The target is an EscE/YscE/SsaE family type III secretion system needle protein co-chaperone from Halomonas: MNNLNMAGEMSSHDPLLSESLEQRLVQAKLLLDDLERNSSSKDMGALSAARVEFALAARALADELIAQGQQGRERGD

The starting design is an 82-residue minibinder: SFNLLYIFYKIAKRVAKLVKVASTPKMIRLTKRFVETSIDIMNKIIKEHKKFDTPEAKEIVKMAKKILKMLEKLLKEVEAMS

Here is the predicted structure of the unmutated complex.
Amino acid sequence: MNNLNMAGEMSSHDPLLSESLEQRLVQAKLLLDDLERNSSSKDMGALSAARVEFALAARALADELIAQGQQGRERGD
Amino acid sequence: SFNLLYIFYKIAKRVAKLVKVASTPKMIRLTKRFVETSIDIMNKIIKEHKKFDTPEAKEIVKMAKKILKMLEKLLKEVEAMS
Repeated sequence: MNNLNMAGEMSSHDPLLSESLEQRLVQAKLLLDDLERNSSSKDMGALSAARVEFALAARALADELIAQGQQGRERGD
Repeated sequence: SFNLLYIFYKIAKRVAKLVKVASTPKMIRLTKRFVETSIDIMNKIIKEHKKFDTPEAKEIVKMAKKILKMLEKLLKEVEAMS
């Protein structure tokens, strides 16, 4: 079994982790939309930080989804 | 900034891997959504920096355009999976 999962006791990824990463991405997108709508030209620092957070949330989710796909390959290998 | 652009470059490479393993409608939809958002961010970064006539701003625009091309190609690939 794949003990590289965060739980180490289960063969599949924790669905709560995937849902949490999705919520992080959703919240990052909502913040971006809010900043673009409300004060975009005068608060470039907050906008830049929100863009970084979106990027980090997207990376974390992508890495988790890639790991889920590769988990099936490890078993077939 | 260059740090932000580097992060988006790394995301584009990860998304290319994700497209190869995305197997569910939910994964495809999430992939498409964050590719679209990333494209929007690149376009805005380009617009924000094109008005400056500095070497730094010109390089930011150049790099953002390269990342934009990568993302647009990935979007076409994701749309083909739908």

The site is a helical surface where the target's nonpolar Phe54, Ala55, Ala58, Ala62, Leu65 and Ile66 lie among charged residues such as Glu22, Glu36, Arg51 and Asp63. The binder meets it with two helices, using positions 4 to 21 of helix 1 and 26 to 48 of helix 2. Every complex described here is a computed model, and every binding outcome is predicted from those models, not measured. Each mutant carries substitutions in the binder and is compared with the incumbent, the best design so far.

What does Leu18→Val + Thr37→Ser do, with a smaller side chain on each helix?

Prediction: Computed binding is essentially unchanged, and the starting design remains the incumbent. Binder Leu18 touches target Ala62, Leu65 and Ile66, whereas the shorter valine reaches only Ile66. Ser37 keeps threonine's contacts with target Lys29 and Phe54. New contacts elsewhere, including binder Leu30 against target Leu61, may offset the loss.

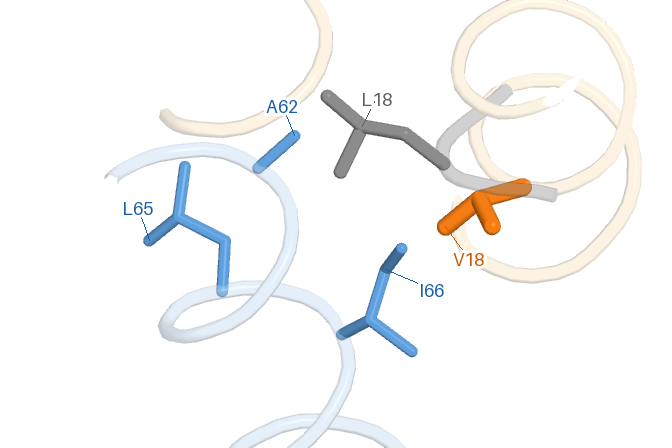
Leu18→Val beside target Ala62, Leu65 and Ile66, with the old side chain gray, the new one orange and target residues blue. In every panel, a dashed line is a polar contact in that particular model; some don't hold up in repeat predictions, and the text doesn't count them.

How does Leu4→Asp + Glu48→Gln fare?

Prediction: This mutant is predicted to bind far worse. In the incumbent, Leu4 on helix 1 rests against target Arg51 and Val52, while Glu48 on helix 2 forms a salt bridge with that arginine, despite lying near target Glu36. The mutant cannot be placed reliably. Losing a nonpolar contact or a charge pair could explain this, but the two are not separated.

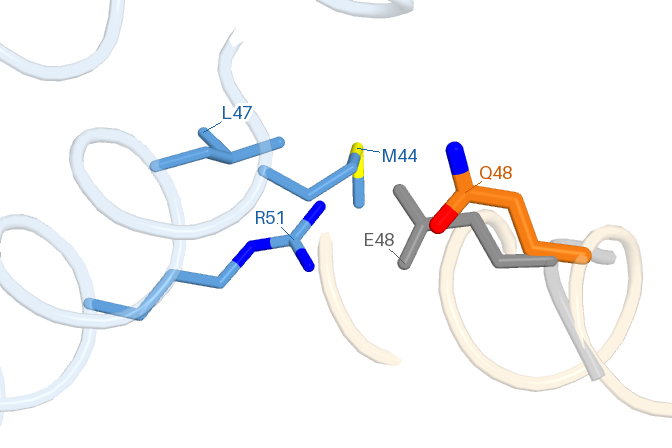
Glu48→Gln laid onto the incumbent's pose, near target Met44, Leu47 and Arg51.

What happens with Leu18→Asp alone?

Prediction: Computed affinity is far lower, and no dependable bound arrangement emerges. Aspartate would bring a negative charge to the nonpolar patch of target Ala62, Leu65 and Ile66 that leucine covers. Stripping water from a charge without giving it a partner is costly, which is the likely problem.

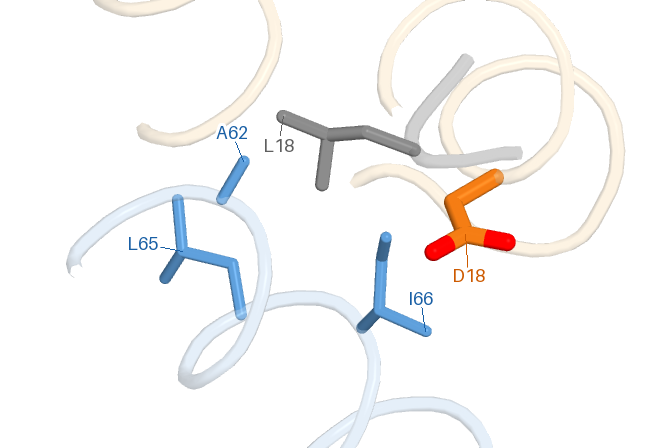
Leu18→Asp laid onto the incumbent's pose, facing target Ala62, Leu65 and Ile66.

And what about the opposite charge, Leu18→Lys?

Prediction: Modeled binding is sharply reduced, with the binder's placement again uncertain. Lysine has a long hydrocarbon stem but still ends in a charge. Since valine is tolerated here and neither charged residue is, the target patch around Ile66 seems to need a nonpolar partner more than an exact size.

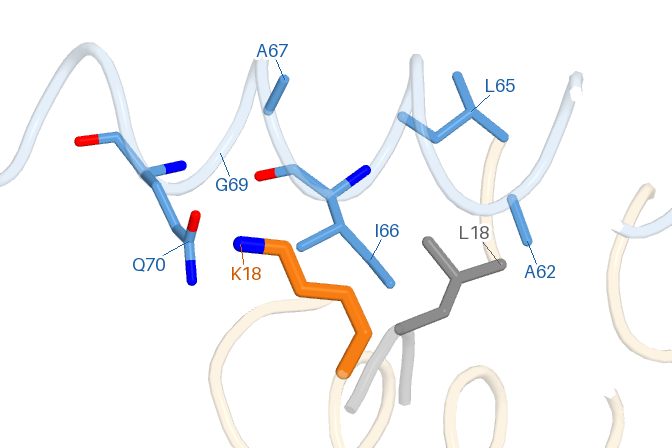
Leu18→Lys laid onto the incumbent's pose, near target Ala62, Leu65, Ile66 and Gly69.

How does helix 1 respond to Ile11→Tyr + Val21→Asn?

Prediction: The pair is computed to be strongly unfavorable. Binder Ile11 lies against target Ala55 and Arg59; the bulkier tyrosine meets Arg59 and Ala62 instead, and the binder shifts. Val21 touches target Gly69, but asparagine finds no lasting partner. The ring may be too large for this close approach between helices, though either substitution could be responsible.

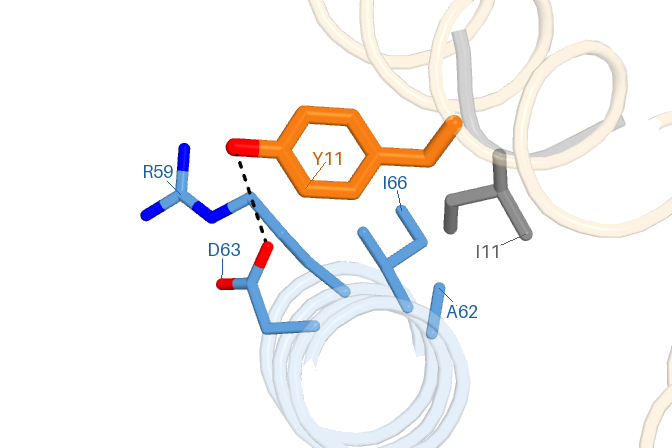
Ile11→Tyr near target Arg59, Ala62, Asp63 and Ile66, with the old binder laid onto the new pose.

What comes of Lys26→Tyr + Glu48→Val, at opposite ends of helix 2?

Prediction: The mutant is expected to bind much worse. Binder Lys26 forms a salt bridge with target Glu22, which tyrosine replaces with packing and a hydrogen bond. Val48 loses glutamate's salt bridge to target Arg51 and makes no stable contact. Giving up charge pairs at both ends plausibly outweighs any relief of repulsion near target Glu36.

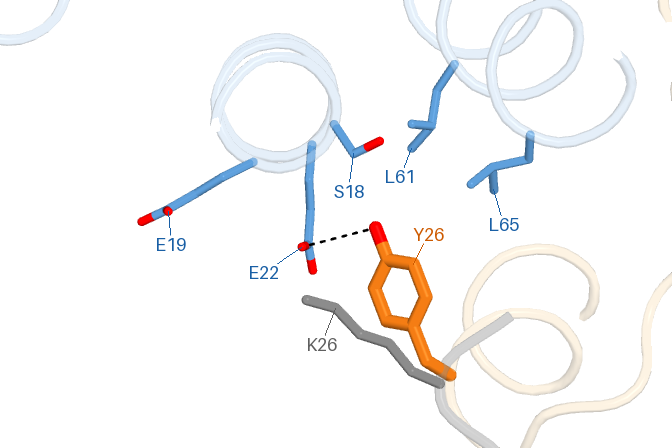
Lys26→Tyr beside target Ser18, Glu19 and Glu22.

What is the effect of Thr37→Lys + Ile41→Tyr, a turn apart on helix 2?

Prediction: Modeled affinity is much lower. Both original residues touch target Phe54, with Thr37 also meeting target Lys29 and Ile41 meeting target Arg51. The new lysine might be repelled by Lys29, and tyrosine might crowd Phe54. Without a trustworthy model of the mutant complex, both remain conjectures.

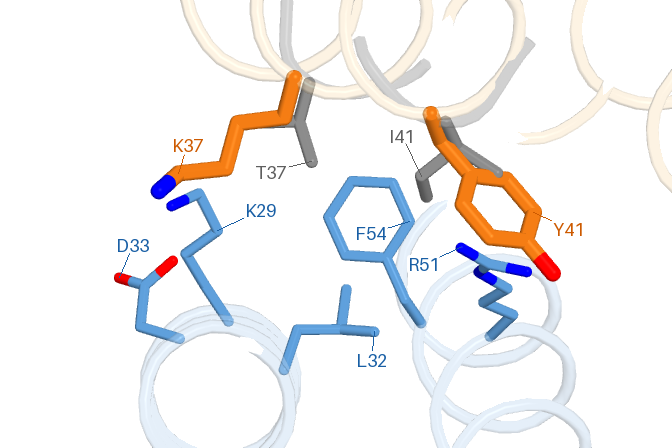
Thr37→Lys + Ile41→Tyr laid onto the incumbent's pose, near target Lys29, Leu32, Arg51 and Phe54.

Where does Arg14→Gln + Lys44→Trp leave the design?

Prediction: Computed binding is greatly reduced. The incumbent pairs Arg14 on helix 1 with target Asp63, and Lys44 on helix 2 with target Glu36. Neutral replacements cannot keep those salt bridges. That is a reasonable explanation, although the mutant has no convincing bound position and the blame cannot be divided.

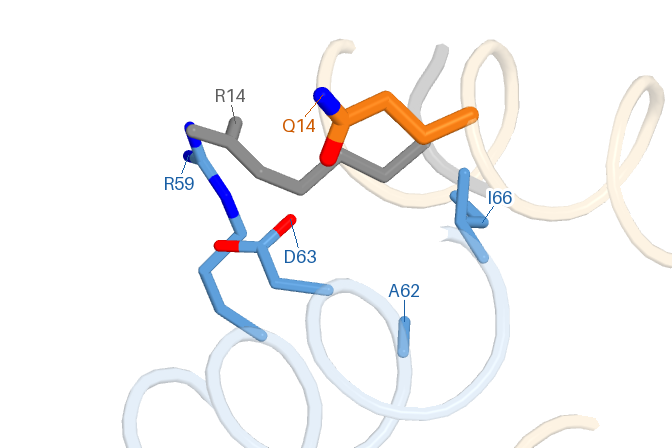
Arg14→Gln with target Arg59, Ala62, Asp63 and Ile66.

How do the rings of Val21→His + Ile41→Trp affect binding?

Prediction: The mutant is predicted to bind worse. Binder position 21 leaves target Gly69 and only grazes Arg73, while position 41 keeps target Phe54 but exchanges Arg51 for Ala55. The binder shifts, and its Leu4 loses target Arg51 and Val52. The added bulk may be accommodated at the expense of the start of helix 1.

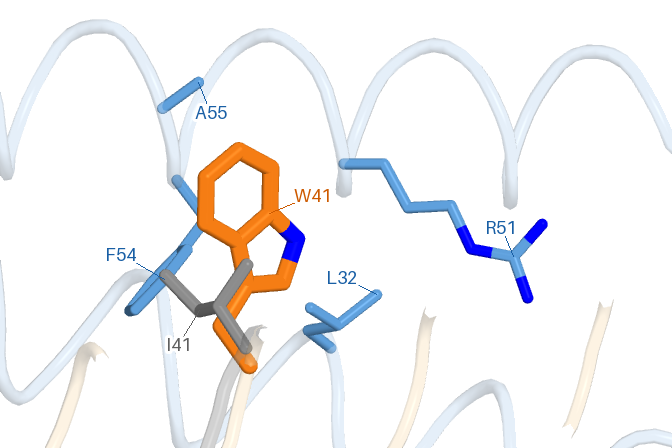
Ile41→Trp near target Leu32, Arg51, Phe54 and Ala55, with the old binder laid onto the new pose.

What does Leu30→His do on helix 2?

Prediction: Computed affinity is about the same, so the starting design stays. Binder Leu30 leans on target Glu22. Histidine keeps that contact, adds a hydrogen bond to it and reaches target Leu61 and Leu65. The extra contacts bring no clear gain, perhaps because partly burying a polar ring has its own cost.

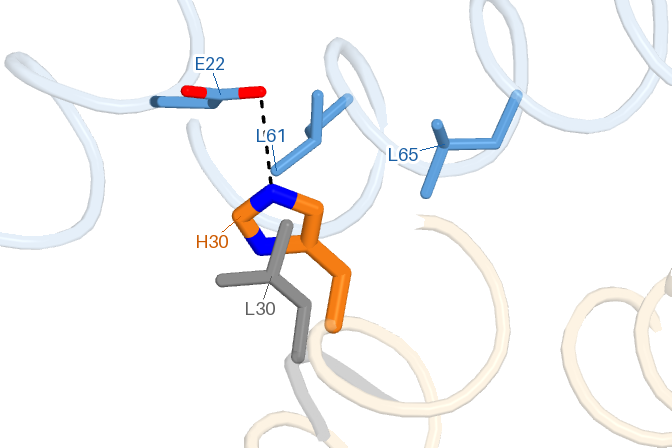
Leu30→His among target Glu22, Leu61 and Leu65.

How does Lys26→Arg + Arg33→Leu compare?

Prediction: This helix 2 mutant is predicted to bind better and becomes the incumbent, with both substitutions carried forward. Arg26 preserves the salt bridge to target Glu22 and adds hydrogen bonds to target Ser18, including its backbone, as suits arginine's broad array of donors. Leu33 settles against target Lys29, where the old arginine had no steady partner and may have felt repulsion. Either substitution, or both, could supply the gain.

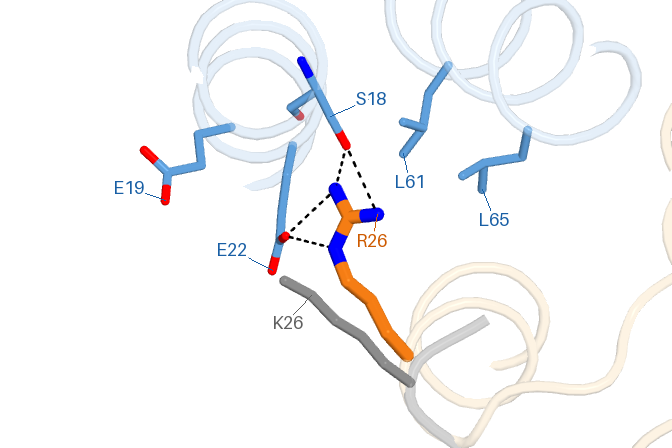
Lys26→Arg beside target Ser18, Glu19 and Glu22.

What about a similar exchange farther along helix 2, Lys44→Arg?

Prediction: Modeled binding is effectively unchanged, and the binder keeps Lys44. Both side chains lie against target Glu36 and form a salt bridge with it. Arginine finds no additional partner here, so it appears simply to do lysine's job.

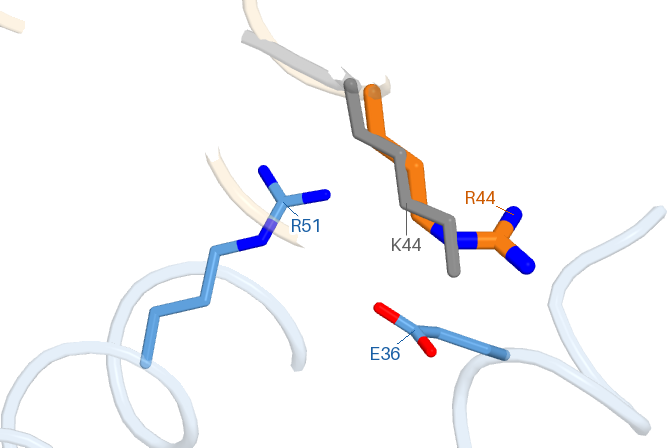
Lys44→Arg with target Glu36 and Arg51.

What follows from Ile11→Met on helix 1?

Prediction: Computed affinity is higher, and Met11 joins the incumbent. Methionine retains isoleucine's contacts with target Ala55 and Arg59 and also reaches Ala58. Nearby, binder Arg14 gains packing against target Arg59 and Asp63. A flexible, unbranched chain probably follows this alanine-rich surface more closely than branched isoleucine or a rigid tyrosine ring.

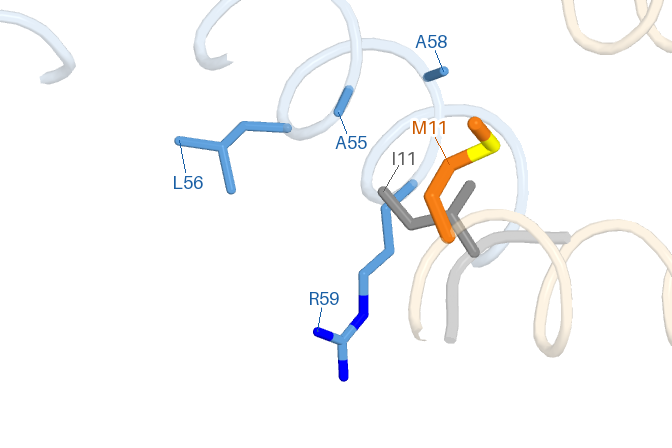
Ile11→Met facing target Ala55, Leu56, Ala58 and Arg59.

How does helix 2 take Leu30→Ile + Thr37→Ser?

Prediction: The combination is computed to be unfavorable and is not kept. Binder Leu30 now touches target Glu22, Leu61 and Leu65; isoleucine holds the leucines but loses Glu22. Ser37 still meets target Lys29 and Phe54, and binder Asp40 comes close to the like-charged target Glu36. Serine's earlier appearance in a neutral pair casts suspicion on Ile30, but neither substitution is tested alone.

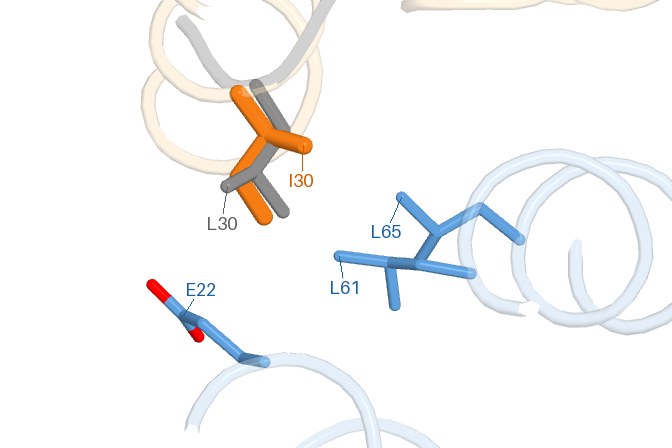
Leu30→Ile among target Glu22, Leu61 and Leu65.

What happens when Phe8→Met removes a ring from helix 1?

Prediction: Expected affinity stays about level, and Phe8 remains. Phenylalanine touches target Arg51, Phe54 and Ala55, while methionine keeps only Ala55. The contacts do not explain why the smaller footprint costs so little.

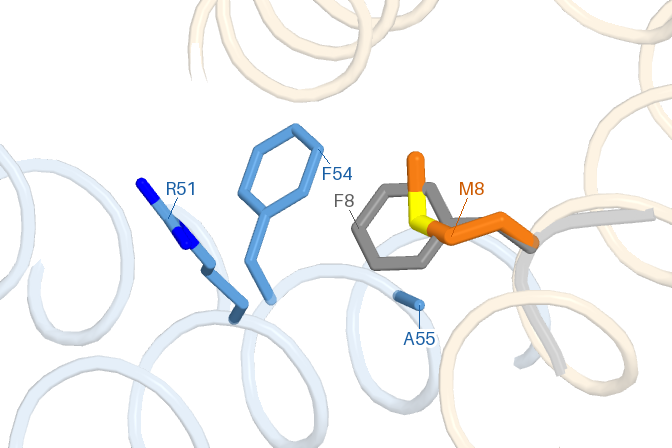
Phe8→Met beside target Arg51, Phe54 and Ala55.

How does the binder fare with Ile45→Val?

Prediction: The substitution is computed to be roughly neutral and is not carried forward. Either side chain only brushes target Arg51 from helix 2, so trimming a carbon at this fringe of the interface probably removes little of use.

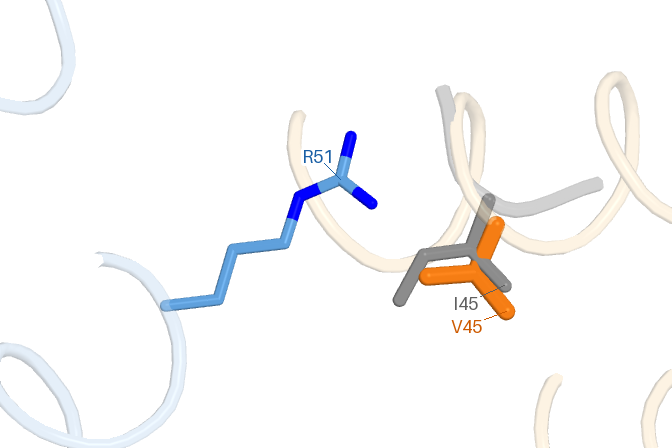
Ile45→Val near target Arg51.

What does a polar side chain do in Ile41→Gln?

Prediction: Modeled binding is about the same, and Ile41 stays. In this incumbent, isoleucine rests on target Arg51. Glutamine instead touches target Leu32 and hydrogen-bonds to Glu36 and Arg51. Those bonds may just repay the cost of taking an amide out of water, which suggests that this spot accepts either chemistry at moderate size.

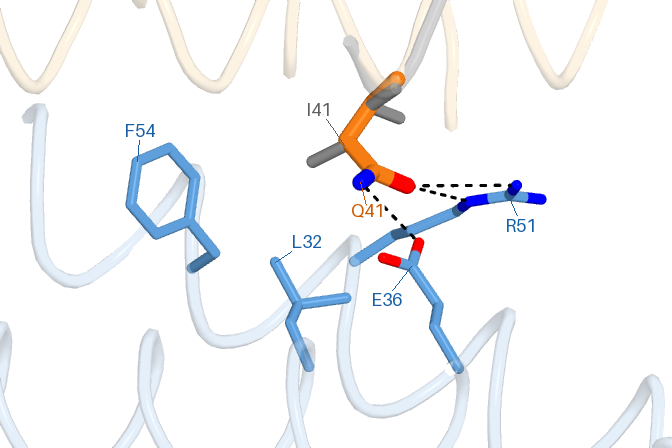
Ile41→Gln among target Leu32, Glu36, Arg51 and Phe54.

What is the result of Phe34→Ile, in the middle of helix 2?

Prediction: Computed binding is improved, making this mutant the incumbent. Phenylalanine touches target Leu25, Ala58, Leu61 and Ala62, whereas isoleucine keeps only Leu25 and Ala58. Binder Arg29 gains a salt bridge to target Glu22, while binder Met11 and Arg14 lose some packing. A smaller nonpolar residue may let the helix seat more comfortably, but the contacts alone do not settle the reason.

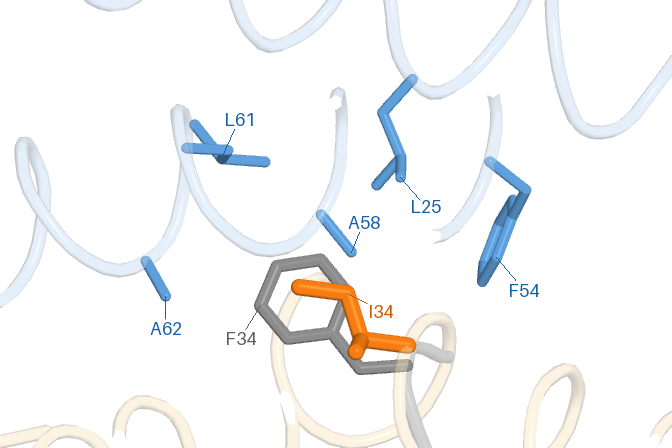
Phe34→Ile with target Leu25, Phe54, Ala58, Leu61 and Ala62.

How does Lys44→Ser + Lys50→Glu affect the design?

Prediction: Modeled affinity is essentially unchanged, and neither substitution is kept. Ser44 gives up the salt bridge to target Glu36 and only skims that residue and Arg51. Binder position 50 has no persistent target contact either way. The Lys44 salt bridge therefore looks dispensable, at least in this combination.

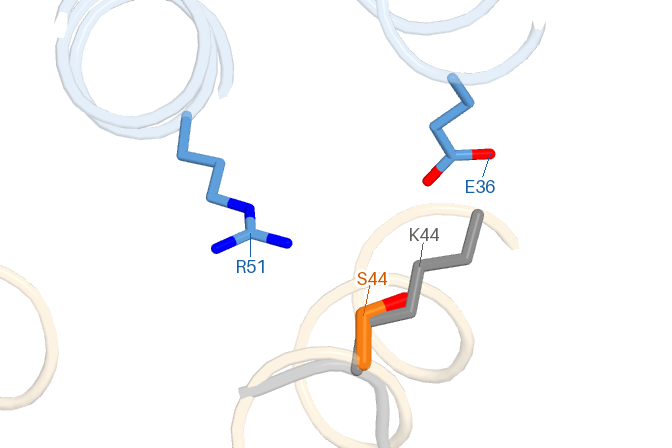
Lys44→Ser near target Glu36 and Arg51.

The best design overall carries Ile11→Met + Lys26→Arg + Arg33→Leu + Phe34→Ile. It has a confidently modeled interface and is predicted to bind far better than the start.

Its sequence is: SFNLLYIFYKMAKRVAKLVKVASTPRMIRLTKLIVETSIDIMNKIIKEHKKFDTPEAKEIVKMAKKILKMLEKLLKEVEAMS

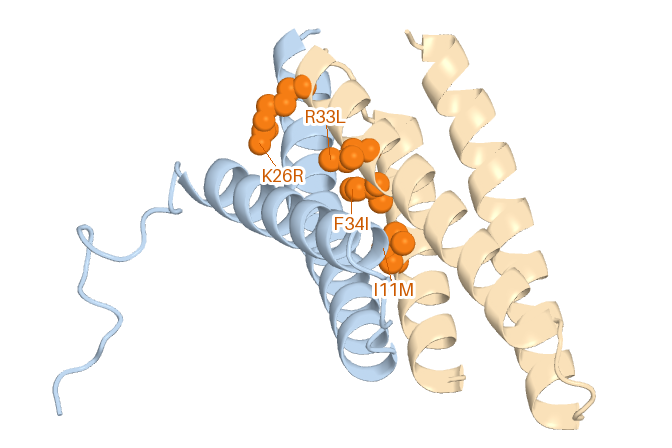
The final complex, with the target pale blue, the binder pale orange and side chains that differ from the start as orange spheres.

Against this target, the predictions favor a nonpolar center built from side chains that fit without crowding. On binder helix 1, that means flexible methionine at 11, over target Ala58 and Arg59, and a nonpolar residue at 18, over target Ala62, Leu65 and Ile66. Binder Leu4 and Phe8 extend this surface toward target Val52 and Phe54, with methionine also acceptable at 8. On helix 2, isoleucine is preferred to phenylalanine at 34, against target Leu25 and Ala58. Binder position 30 takes leucine or histidine, 41 takes isoleucine or glutamine, and a small residue such as Thr37 fits beside target Lys29 and Phe54.

Around that center, the predictions favor complementary charges: binder Arg14 with target Asp63, binder Glu48 with target Arg51, and binder Arg26 and Arg29 with target Glu22. Arg26 also reaches target Ser18 and is favored together with Leu33, although that leucine is not a steady contact in the final model. None of these salt bridges is removed in isolation, so their individual worth is uncertain.

The clearest thing to avoid is a charge at binder position 18. Paired substitutions also argue, less directly, against large aromatic rings at 11 or 41, aspartate at 4, isoleucine at 30, lysine at 37, and removing several salt bridges at once.